Engineer: The target is a DUF882 domain-containing protein from Oscillospiraceae, possibly just one domain of it: MVREYSLKNNGNEKIRENFCVFEFACKDGSDKILIDSYLVYLLQKVRNHFGKPIHITSAYRNKEYNKKIGGASFSQHINGKAADIIVKNVLPEDVAIYLESLVENEGGIGLYPNFVHIDTRSKRARWQNFGKEESVKGFYEKEYLNPTDAISVLIKKGIISDGEKWYSGIWTDADFKWLLRKVGTYLNNI

The starting nanobody, numbered sequentially along its chain: QVQLQESGGGLVQAGGSLRVSCAASGRDAKSADFAWFRQAPGKEREFLAAMFVGDFKYYGDSVRGRFTISRDYAKNSVDLQLDGLRPEDTAVYYCAADEQASYSVDEFFFQYWGQGTQVTVSS

Predicted starting complex, target first:
Amino acid sequence: MVREYSLKNNGNEKIRENFCVFEFACKDGSDKILIDSYLVYLLQKVRNHFGKPIHITSAYRNKEYNKKIGGASFSQHINGKAADIIVKNVLPEDVAIYLESLVENEGGIGLYPNFVHIDTRSKRARWQNFGKEESVKGFYEKEYLNPTDAISVLIKKGIISDGEKWYSGIWTDADFKWLLRKVGTYLNNI
Amino acid sequence: QVQLQESGGGLVQAGGSLRVSCAASGRDAKSADFAWFRQAPGKEREFLAAMFVGDFKYYGDSVRGRFTISRDYAKNSVDLQLDGLRPEDTAVYYCAADEQASYSVDEFFFQYWGQGTQVTVSS
């Protein structure tokens, strides 16, 4: 449910254990704030799951401010239904994966280089924006590859060669140690 | 871009008062959030109070009712009035600024910090 708040009169009011009204204020300092209580419920779940402070870089935006910063006319931020968040010491991708598990068939989740956008729209939307906005299927924890596909990736990346040896599955302790060094060296050098 | 300089620290007896000041300057100082933190030896830095854009004030639980944050636009300063001081209030007091004005109370989200001013409360 979206409610209207006053920064001056309600700014110190707690909506959930770790979230006060002032944290959702429009960045122009204006007094009116719209907040969807379901949005704050989701943010509290994220806070509890990671056990880390959440920084709200943007939440409610009035129409004037939204236009000033180049926001979309239909932005969920204008309706008090969106927040752009950073979870301290947690990668944005990990935040997006957790949010996906919470909202599944509804809401908007956008992955950005330094933050995650979450909104409470009814129609599901998933995207990423690392310079260009692209629709994605969703944010899911990756399962481990089977050994054959894992070897193929390593060969494609140039980390190992000799596919005949690796696909055979006949390898020694020395082969395993060598593989670890190749992978570690590659990751250290990127 | 914000520059900060604290002043007004010193020695005071328990039950006394002290005013610490933060002179703020730079291109982005008028649109930043400001906060006071403190750090006692061997302890983590603690949030005390914030002056957010829109003149909204917020206080940490440990200092609510005793400390008062204010802004002096003529002097470009953000001041913290420390009343009812106790020995456990002894610490270095830091002014901080968030030029993104993101309404945060977590030190991680403040980009600019002063050098700190020592407040010592004797028993």
């Amino acid at each position: 449910m979206v409610r209207e708040y006053s920064l001056k009169n309600n700014g110190n009011e707690k909506i959930r254990e770790n979230f006060c009204v002032f944290e959702f204020a429009c960045k122009d300092g204006s007094d009116k704030i719209l907040i969807d209580s379901y949005l704050v419920y989701l943010l509290q779940k994220v806070r509890n799951h990671f056990g880390k402070p959440i920084h709200i870089t943007s939440a409610y935006r009035n129409k004037e401010y939204n236009k000033k910063i180049g926001g979309a006319s239909f932005s969920q931020h204008i309706n008090g239904k969106a927040a752009d968040i950073i979870v301290k010491n947690v990668l944005p991708e990990d935040v997006a994966i957790y949010l996906e598990s919470l909202v599944e068939n509804e809401g908007g989740i956008g992955l950005y280089p330094n933050f995650v956008h979450i909104d409470t729209r009814s129609k599901r939307a998933r995207w990423q924006n690392f310079g260009k906005e692209e629709s994605v299927k969703g944010f899911y924890e990756k399962e481990y590859l089977n050994p054959t596909d894992a070897i193929s990736v390593l060969i494609k990346k140039g980390i190992i060669s000799d596919g005949e040896k690796w696909y055979s599955g006949i390898w020694t302790d020395a082969d395993f140690k060598w593989l670890l060094r190749k992978v570690g060296t590659y990751l250290n050098n990127i | 871009q914000v520059q900060l300089q604290e002043s007004g620290g010193g020695l005071v007896q328990a039950g006394g008062s002290l005013r610490v000041s933060c002179a703020a300057s730079g291109r982005d100082a008028k649109s930043a959030d400001f906060a006071w933190f403190r750090q006692a030896p061997g302890k983590e830095r603690e949030f005390l109070a914030a002056m957010f854009v829109g003149d909204f004030k917020y206080y940490g639980d440990s200092v609510r009712g005793r400390f008062t944050i204010s802004r002096d636009y003529a002097k470009n300063s953000v001041d913290l009035q420390l009343d009812g001081l106790r020995p456990e209030d002894t610490a270095v007091y830091y002014c901080a600024a968030d030029e993104q004005a993101s309404y945060s109370v977590d030190e991680f989200f403040f980009q600019y910090w002063g050098q700190g001013t020592q407040v010592t409360v004797s028993s």

Analyst: Every structure and binding outcome here is a computational prediction, not a measurement.

Engineer: The first round is G54W, in the binder's CDR2. Plainly, does it help or harm binding?

Analyst: The starting design has no reliable pose, so Gly54 has no assignable contacts. The swap is predicted to harm. The variant has no reliable pose either, leaving the cause unclear.

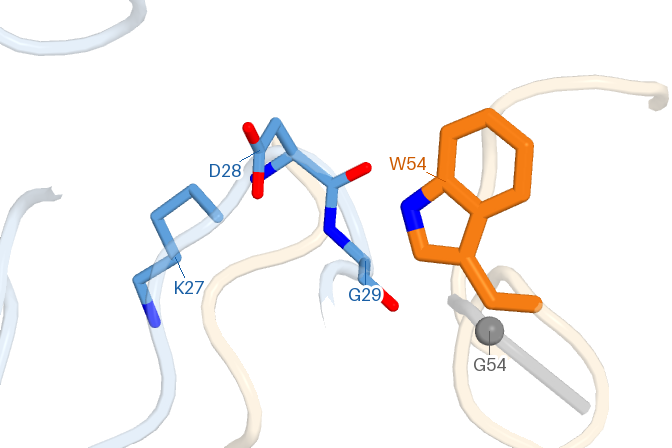
G54W near target Lys27, Asp28 and Gly29, with the old side chain gray, the new one orange and target residues blue. These views use one predicted model apiece and draw its polar contacts as dashes; a bond that most other predictions lack is treated as absent in the text.

Engineer: F56L trades a CDR2 ring, its contacts also undefined, for a branched chain. Up, down or flat?

Analyst: Predicted binding goes down. No pose emerges, though losing the ring's broad surface may matter.

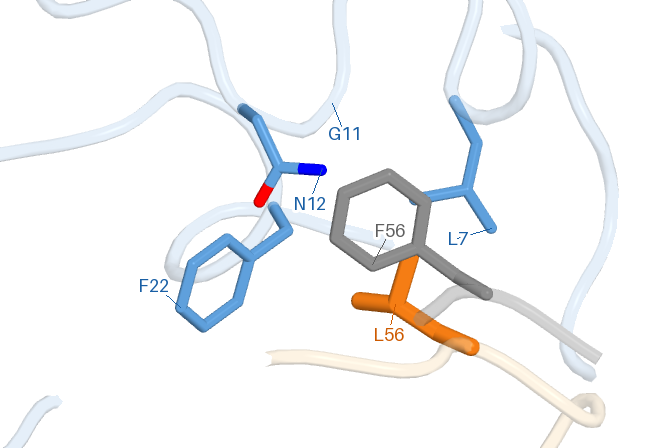
F56L near target Leu7, Gly11, Asn12 and Phe22.

Engineer: S104R puts a long, positive side chain in CDR3, again with no known contacts. Improvement or liability?

Analyst: A predicted liability. The binder's placement stays uncertain, so contacts can't say why.

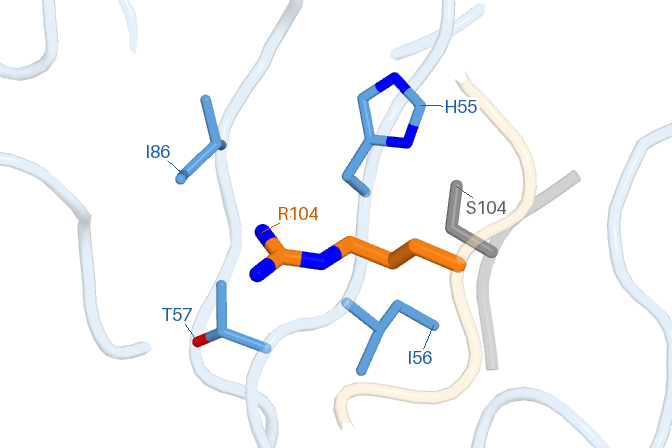
S104R near target His55, Ile56, Thr57 and Ile86.

Engineer: S102G removes a small CDR3 side chain with no defined partners. Should I expect a boost?

Analyst: Yes, a boost is predicted, and this becomes the parent sequence. A credible pose appears, with Gly102 grazing the target's Lys27, His55 and Ile56. Glycine may let the loop fit closer or bend in a way serine resists.

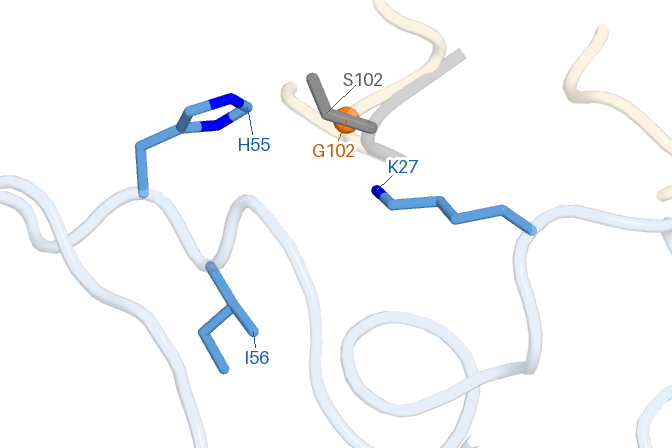
S102G near target Lys27, His55 and Ile56.

Engineer: Next is F109L in CDR3. Phe109 rests against the target's strand residues His55 and Ile86. Harmful or helpful?

Analyst: Harmful, by prediction. The pose becomes unreliable. Leucine is still hydrophobic, but probably covers that patch less well than a flat ring.

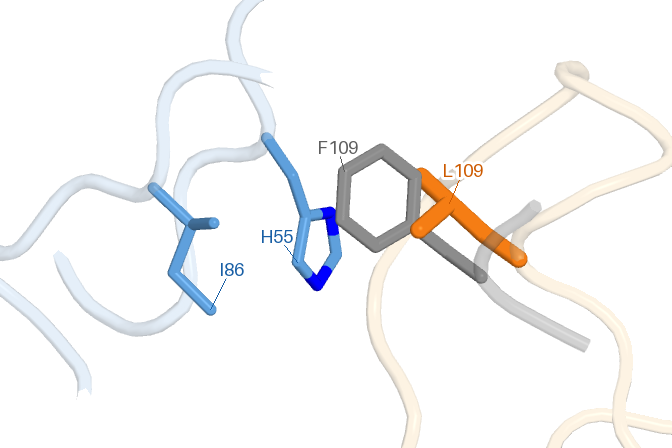
F109L near target His55 and Ile86.

Engineer: Tyr103 in CDR3 lies against target Phe22 and Ala25 and hydrogen-bonds to the backbone of Cys26. Does Y103L help or harm?

Analyst: It harms predicted binding, and no clear pose remains. Leucine has neither the ring nor the polar group, and either could matter.

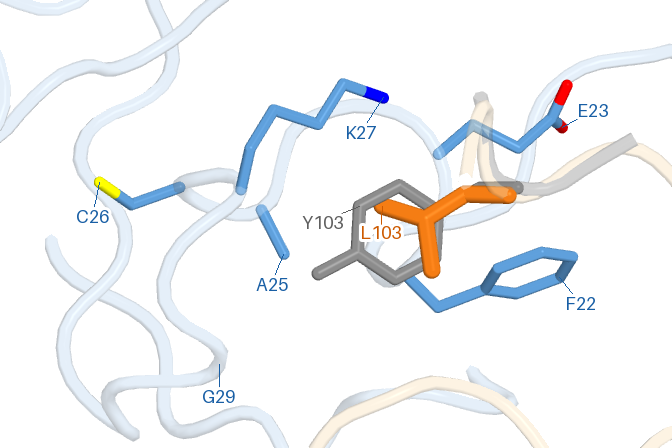
Y103L near target Phe22, Ala25 and Cys26.

Engineer: Now F56I+D106F. Phe56 covers target Leu7, Gly11, Asn12 and Phe22, while Asp106 in CDR3 touches target Lys88 and forms a salt bridge with it. Up, down or flat?

Analyst: Far down in the prediction, with no dependable pose. An aromatic contact and a charge pair are removed together, so I can't divide the blame.

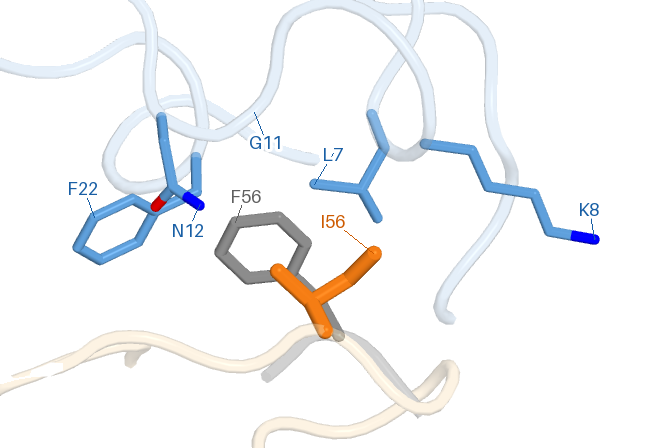
F56I near target Leu7, Gly11, Asn12 and Phe22.

Engineer: Gly102 only brushes target Lys27, His55 and Ile56. Does G102R improve binding, or is it a liability?

Analyst: A large predicted liability, and the pose is lost. Since glycine also beats serine, space may be tight here. Arginine would also bring positive charge near the target's Lys27.

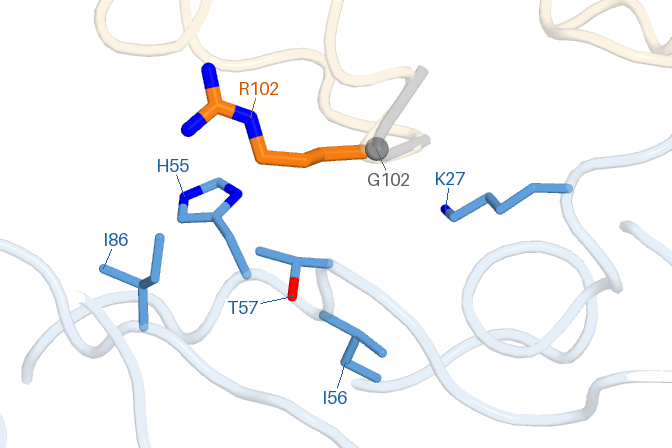
G102R near target Lys27, His55 and Ile56.

Engineer: Y103W enlarges the ring that meets target Phe22 and Ala25, replacing the tyrosine bonded to Cys26's backbone. Should I expect a boost?

Analyst: No, expect about the same binding, so the parent stays. Trp103 keeps Phe22 and Ala25 but lacks the hydrogen bond, and the binder's Asp106 no longer nestles against target Lys88. A large aromatic seems able to serve without that bond.

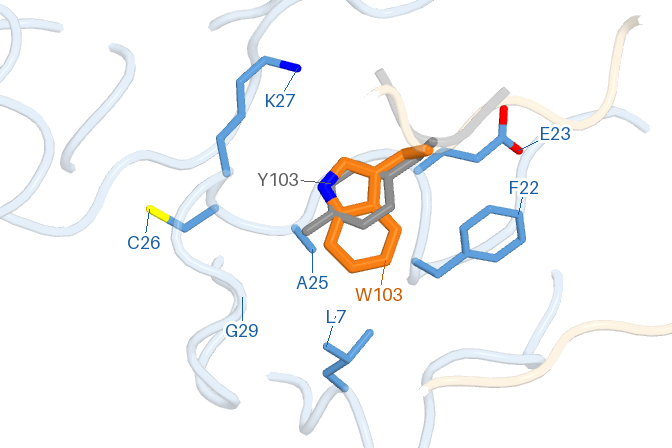
Y103W near target Phe22, Ala25 and Cys26.

Engineer: Tyr58 in CDR2 also leans on the target's Phe22, a helix residue. Is Y58I harmful or helpful?

Analyst: Harmful in the model, which no longer places the binder reliably. Isoleucine may be a poor substitute for ring-to-ring contact.

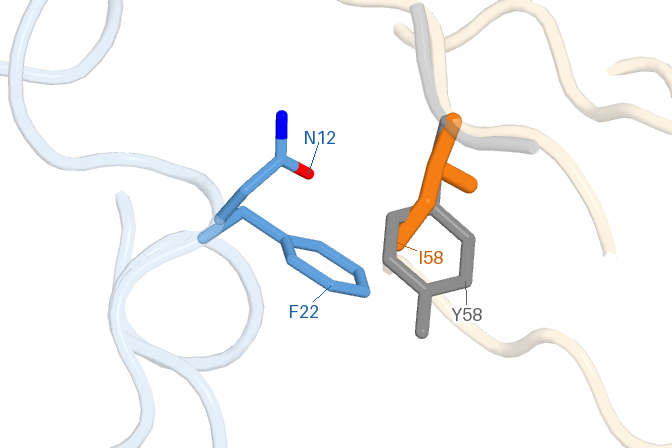
Y58I near target Asn12 and Phe22.

Engineer: Y58W offers target Phe22 a larger ring in place of that tyrosine. Help or harm?

Analyst: Predicted harm, again without a settled pose. Being aromatic is evidently not enough; tyrosine's particular shape or its hydroxyl may count.

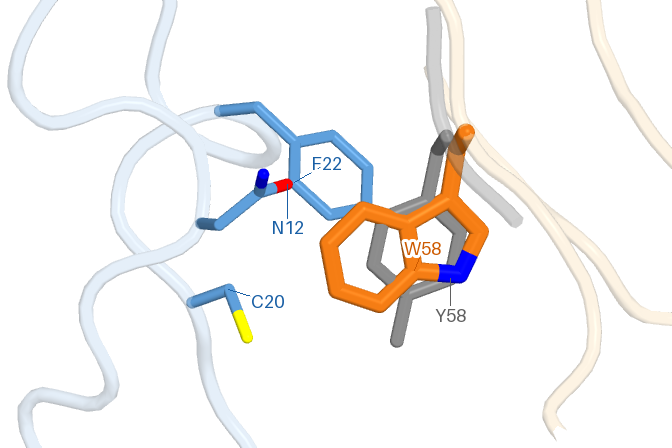
Y58W near target Asn12, Cys20 and Phe22.

Engineer: F56M+G102N changes the ring on target Leu7, Gly11, Asn12 and Phe22, plus the glycine skimming Lys27, His55 and Ile56. Up, down or flat?

Analyst: Predicted binding falls sharply, and the pose dissolves. That fits a preference for a ring at 56 and no side chain at 102, but neither swap is isolated.

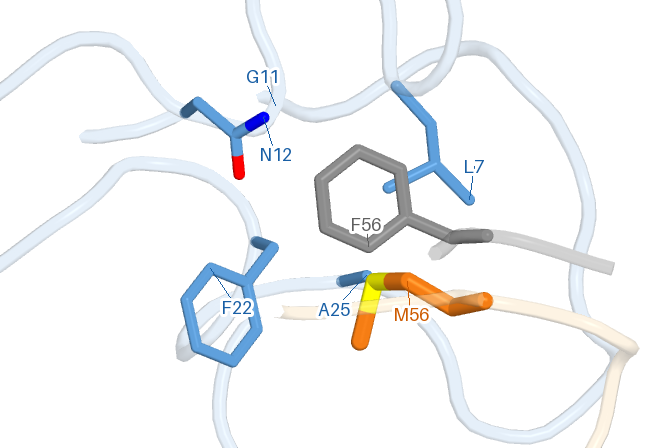
F56M near target Leu7, Gly11, Asn12 and Phe22.

Engineer: Consider V53P+F56Y. Val53 in CDR2 lightly touches target Leu7, Lys27, Asp28 and Gly29, and Phe56 has those same partners as before. Improvement or liability?

Analyst: Neither; it's predicted to be roughly neutral, and the parent stays. The binder's Pro53 keeps valine's faint contacts. Tyr56 holds target Leu7, Gly11 and Phe22 and hydrogen-bonds to Asn12, including its backbone. The new bonds may merely repay the cost of taking polar groups out of water, or proline may mask a gain.

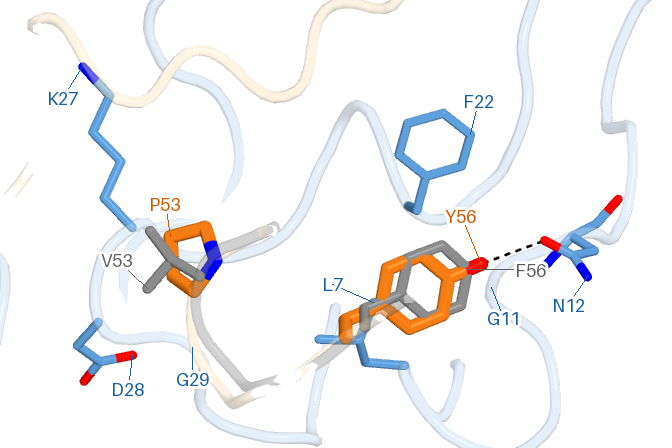
V53P+F56Y near target Leu7, Asn12, Phe22 and Lys27 to Gly29.

Engineer: V53L+F108W enlarges both that lightly touching valine and Phe108, which sits in CDR3 against target Lys88. Should I expect a boost?

Analyst: Yes, a boost is predicted, and both swaps enter the parent sequence. Leu53 presses on the target's loop at Asp28 and Gly29, while Trp108 spans Ile86 and Lys88. The binder's Gly102 gains a backbone hydrogen bond to target Lys27, though Tyr103 loses its bond to Cys26 and Asp106 its close fit against Lys88. Fuller packing probably outweighs the losses, but neither swap can take the credit alone.

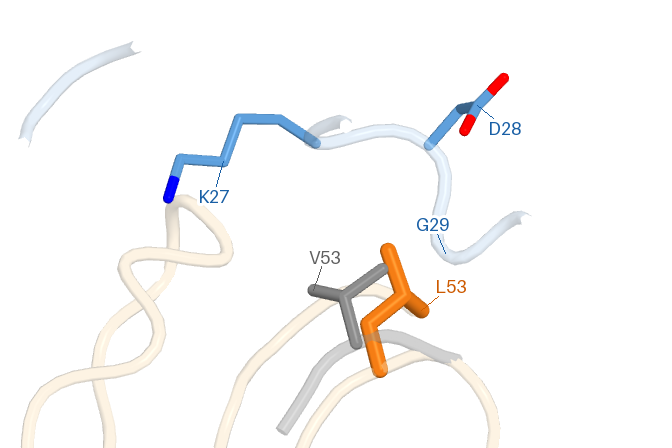
V53L near target Lys27, Asp28 and Gly29.

Engineer: F56L+W108L puts leucines where Phe56 meets target Leu7, Gly11, Asn12 and Phe22, and where Trp108 meets Ile86 and Lys88. Harmful or helpful?

Analyst: Very harmful, by prediction, with no trustworthy pose. Both patches probably lose coverage. F56L alone also hurts the starting design, but its share here is unknown.

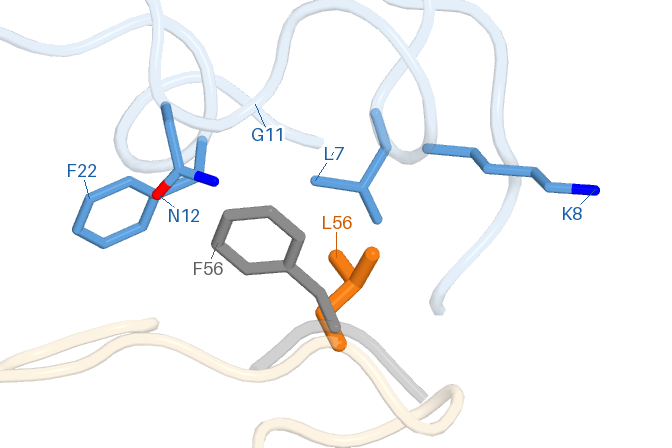
F56L, laid onto the earlier design's pose, near target Leu7, Gly11, Asn12 and Phe22.

Engineer: W108G alone removes the ring lying on target Ile86 and Lys88. Does it help or harm?

Analyst: It harms predicted binding. Gly108 makes no lasting contact with the target, suggesting that the ring's packing against isoleucine and lysine's hydrocarbon stem is useful.

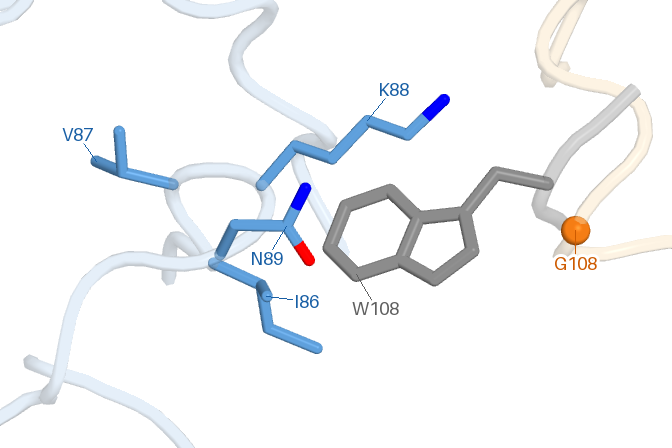
W108G near target Ile86, Val87, Lys88 and Asn89.

Engineer: Tyr103 now lies against target Leu7, Phe22, Ala25 and Lys27. Y103F removes just its hydroxyl. Up, down or flat?

Analyst: Down, in the prediction. Phe103 keeps all but Leu7, and the binder's Leu53 loses its hold on target Asp28 and Gly29. This parent already lacks the Cys26 bond, so that isn't the explanation. Tyrosine's extra reach or polarity, which tryptophan also offers, may help seat the loops.

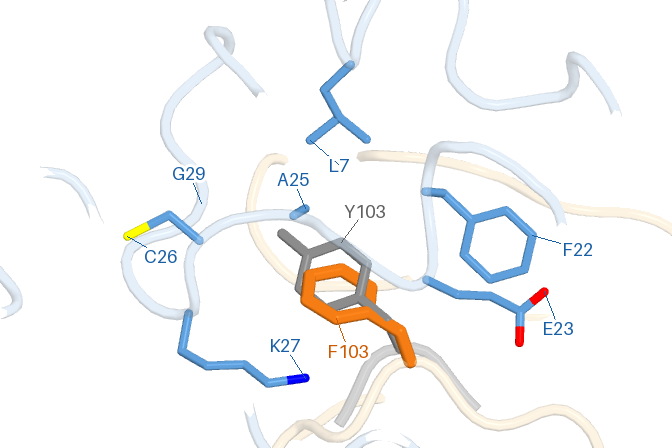
Y103F near target Leu7, Phe22, Ala25 and Lys27.

Engineer: Ser31 in CDR1 makes no consistent target contact. Does S31V improve binding, or is it a liability?

Analyst: It greatly improves predicted binding and joins the parent sequence. Val31 has no consistent target contact either, but the binder's Ala101 now rests on target Lys27. Valine might steady the neighbouring loops, though the contacts don't explain so large a gain.

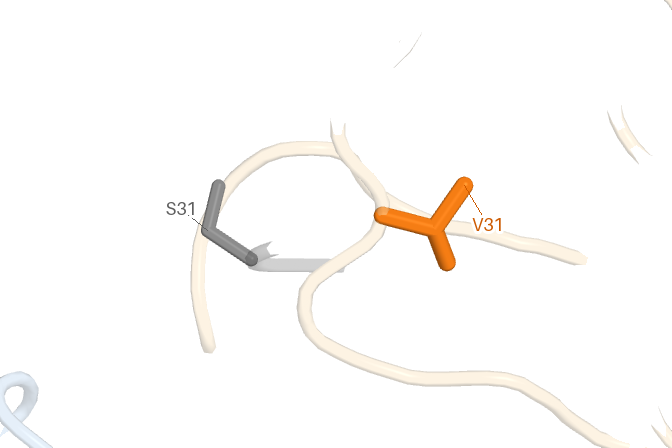
S31V, with the old binder laid onto the new pose and no target residue close enough to draw.

Engineer: Which design is best overall?

Analyst: The one carrying S31V+V53L+S102G+F108W, which has a confidently modelled interface and is predicted to bind far better than the start: QVQLQESGGGLVQAGGSLRVSCAASGRDAKVADFAWFRQAPGKEREFLAAMFLGDFKYYGDSVRGRFTISRDYAKNSVDLQLDGLRPEDTAVYYCAADEQAGYSVDEWFFQYWGQGTQVTVSS

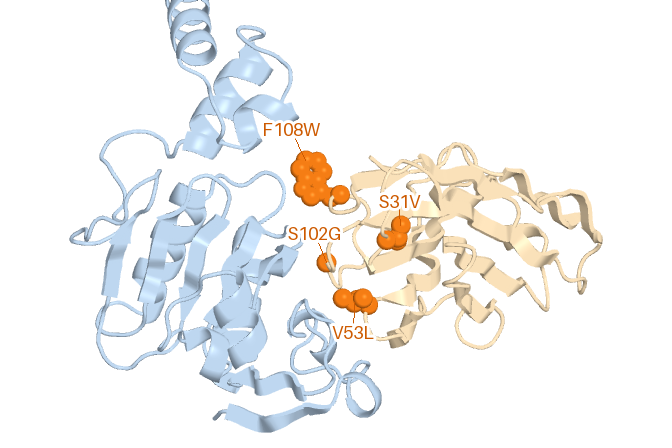
The final complex, with the target pale blue, the binder pale orange and side chains that differ from the start as orange spheres.

Engineer: So what does this target want from a binder?

Analyst: The predictions favor a cluster around the target's Phe22, made of binder Phe52, Phe56, Tyr58, Tyr103 and Val105. They favor a ring at 56, tyrosine at 58, and tyrosine or perhaps tryptophan at 103. Along the target's Lys27 to Gly29 loop, they favor Gly102 with its backbone hydrogen bond, flanked by Ala101, and Leu53, though that gain is shared with Trp108.

Large aromatics suit the other patch: binder Phe109 on target His55 and Ile86, and Trp108, which ends up on Lys88 and Glu164. Binder Asp106 finishes against target Pro53, so its earlier salt bridge appears dispensable. Away from the contact surface, valine is favored at 31.

The predictions argue against replacing interface rings with aliphatic chains or glycine, adding a side chain at 102, using phenylalanine at 103 or tryptophan at 58, and, in the starting design at least, tryptophan at 54 or arginine at 104.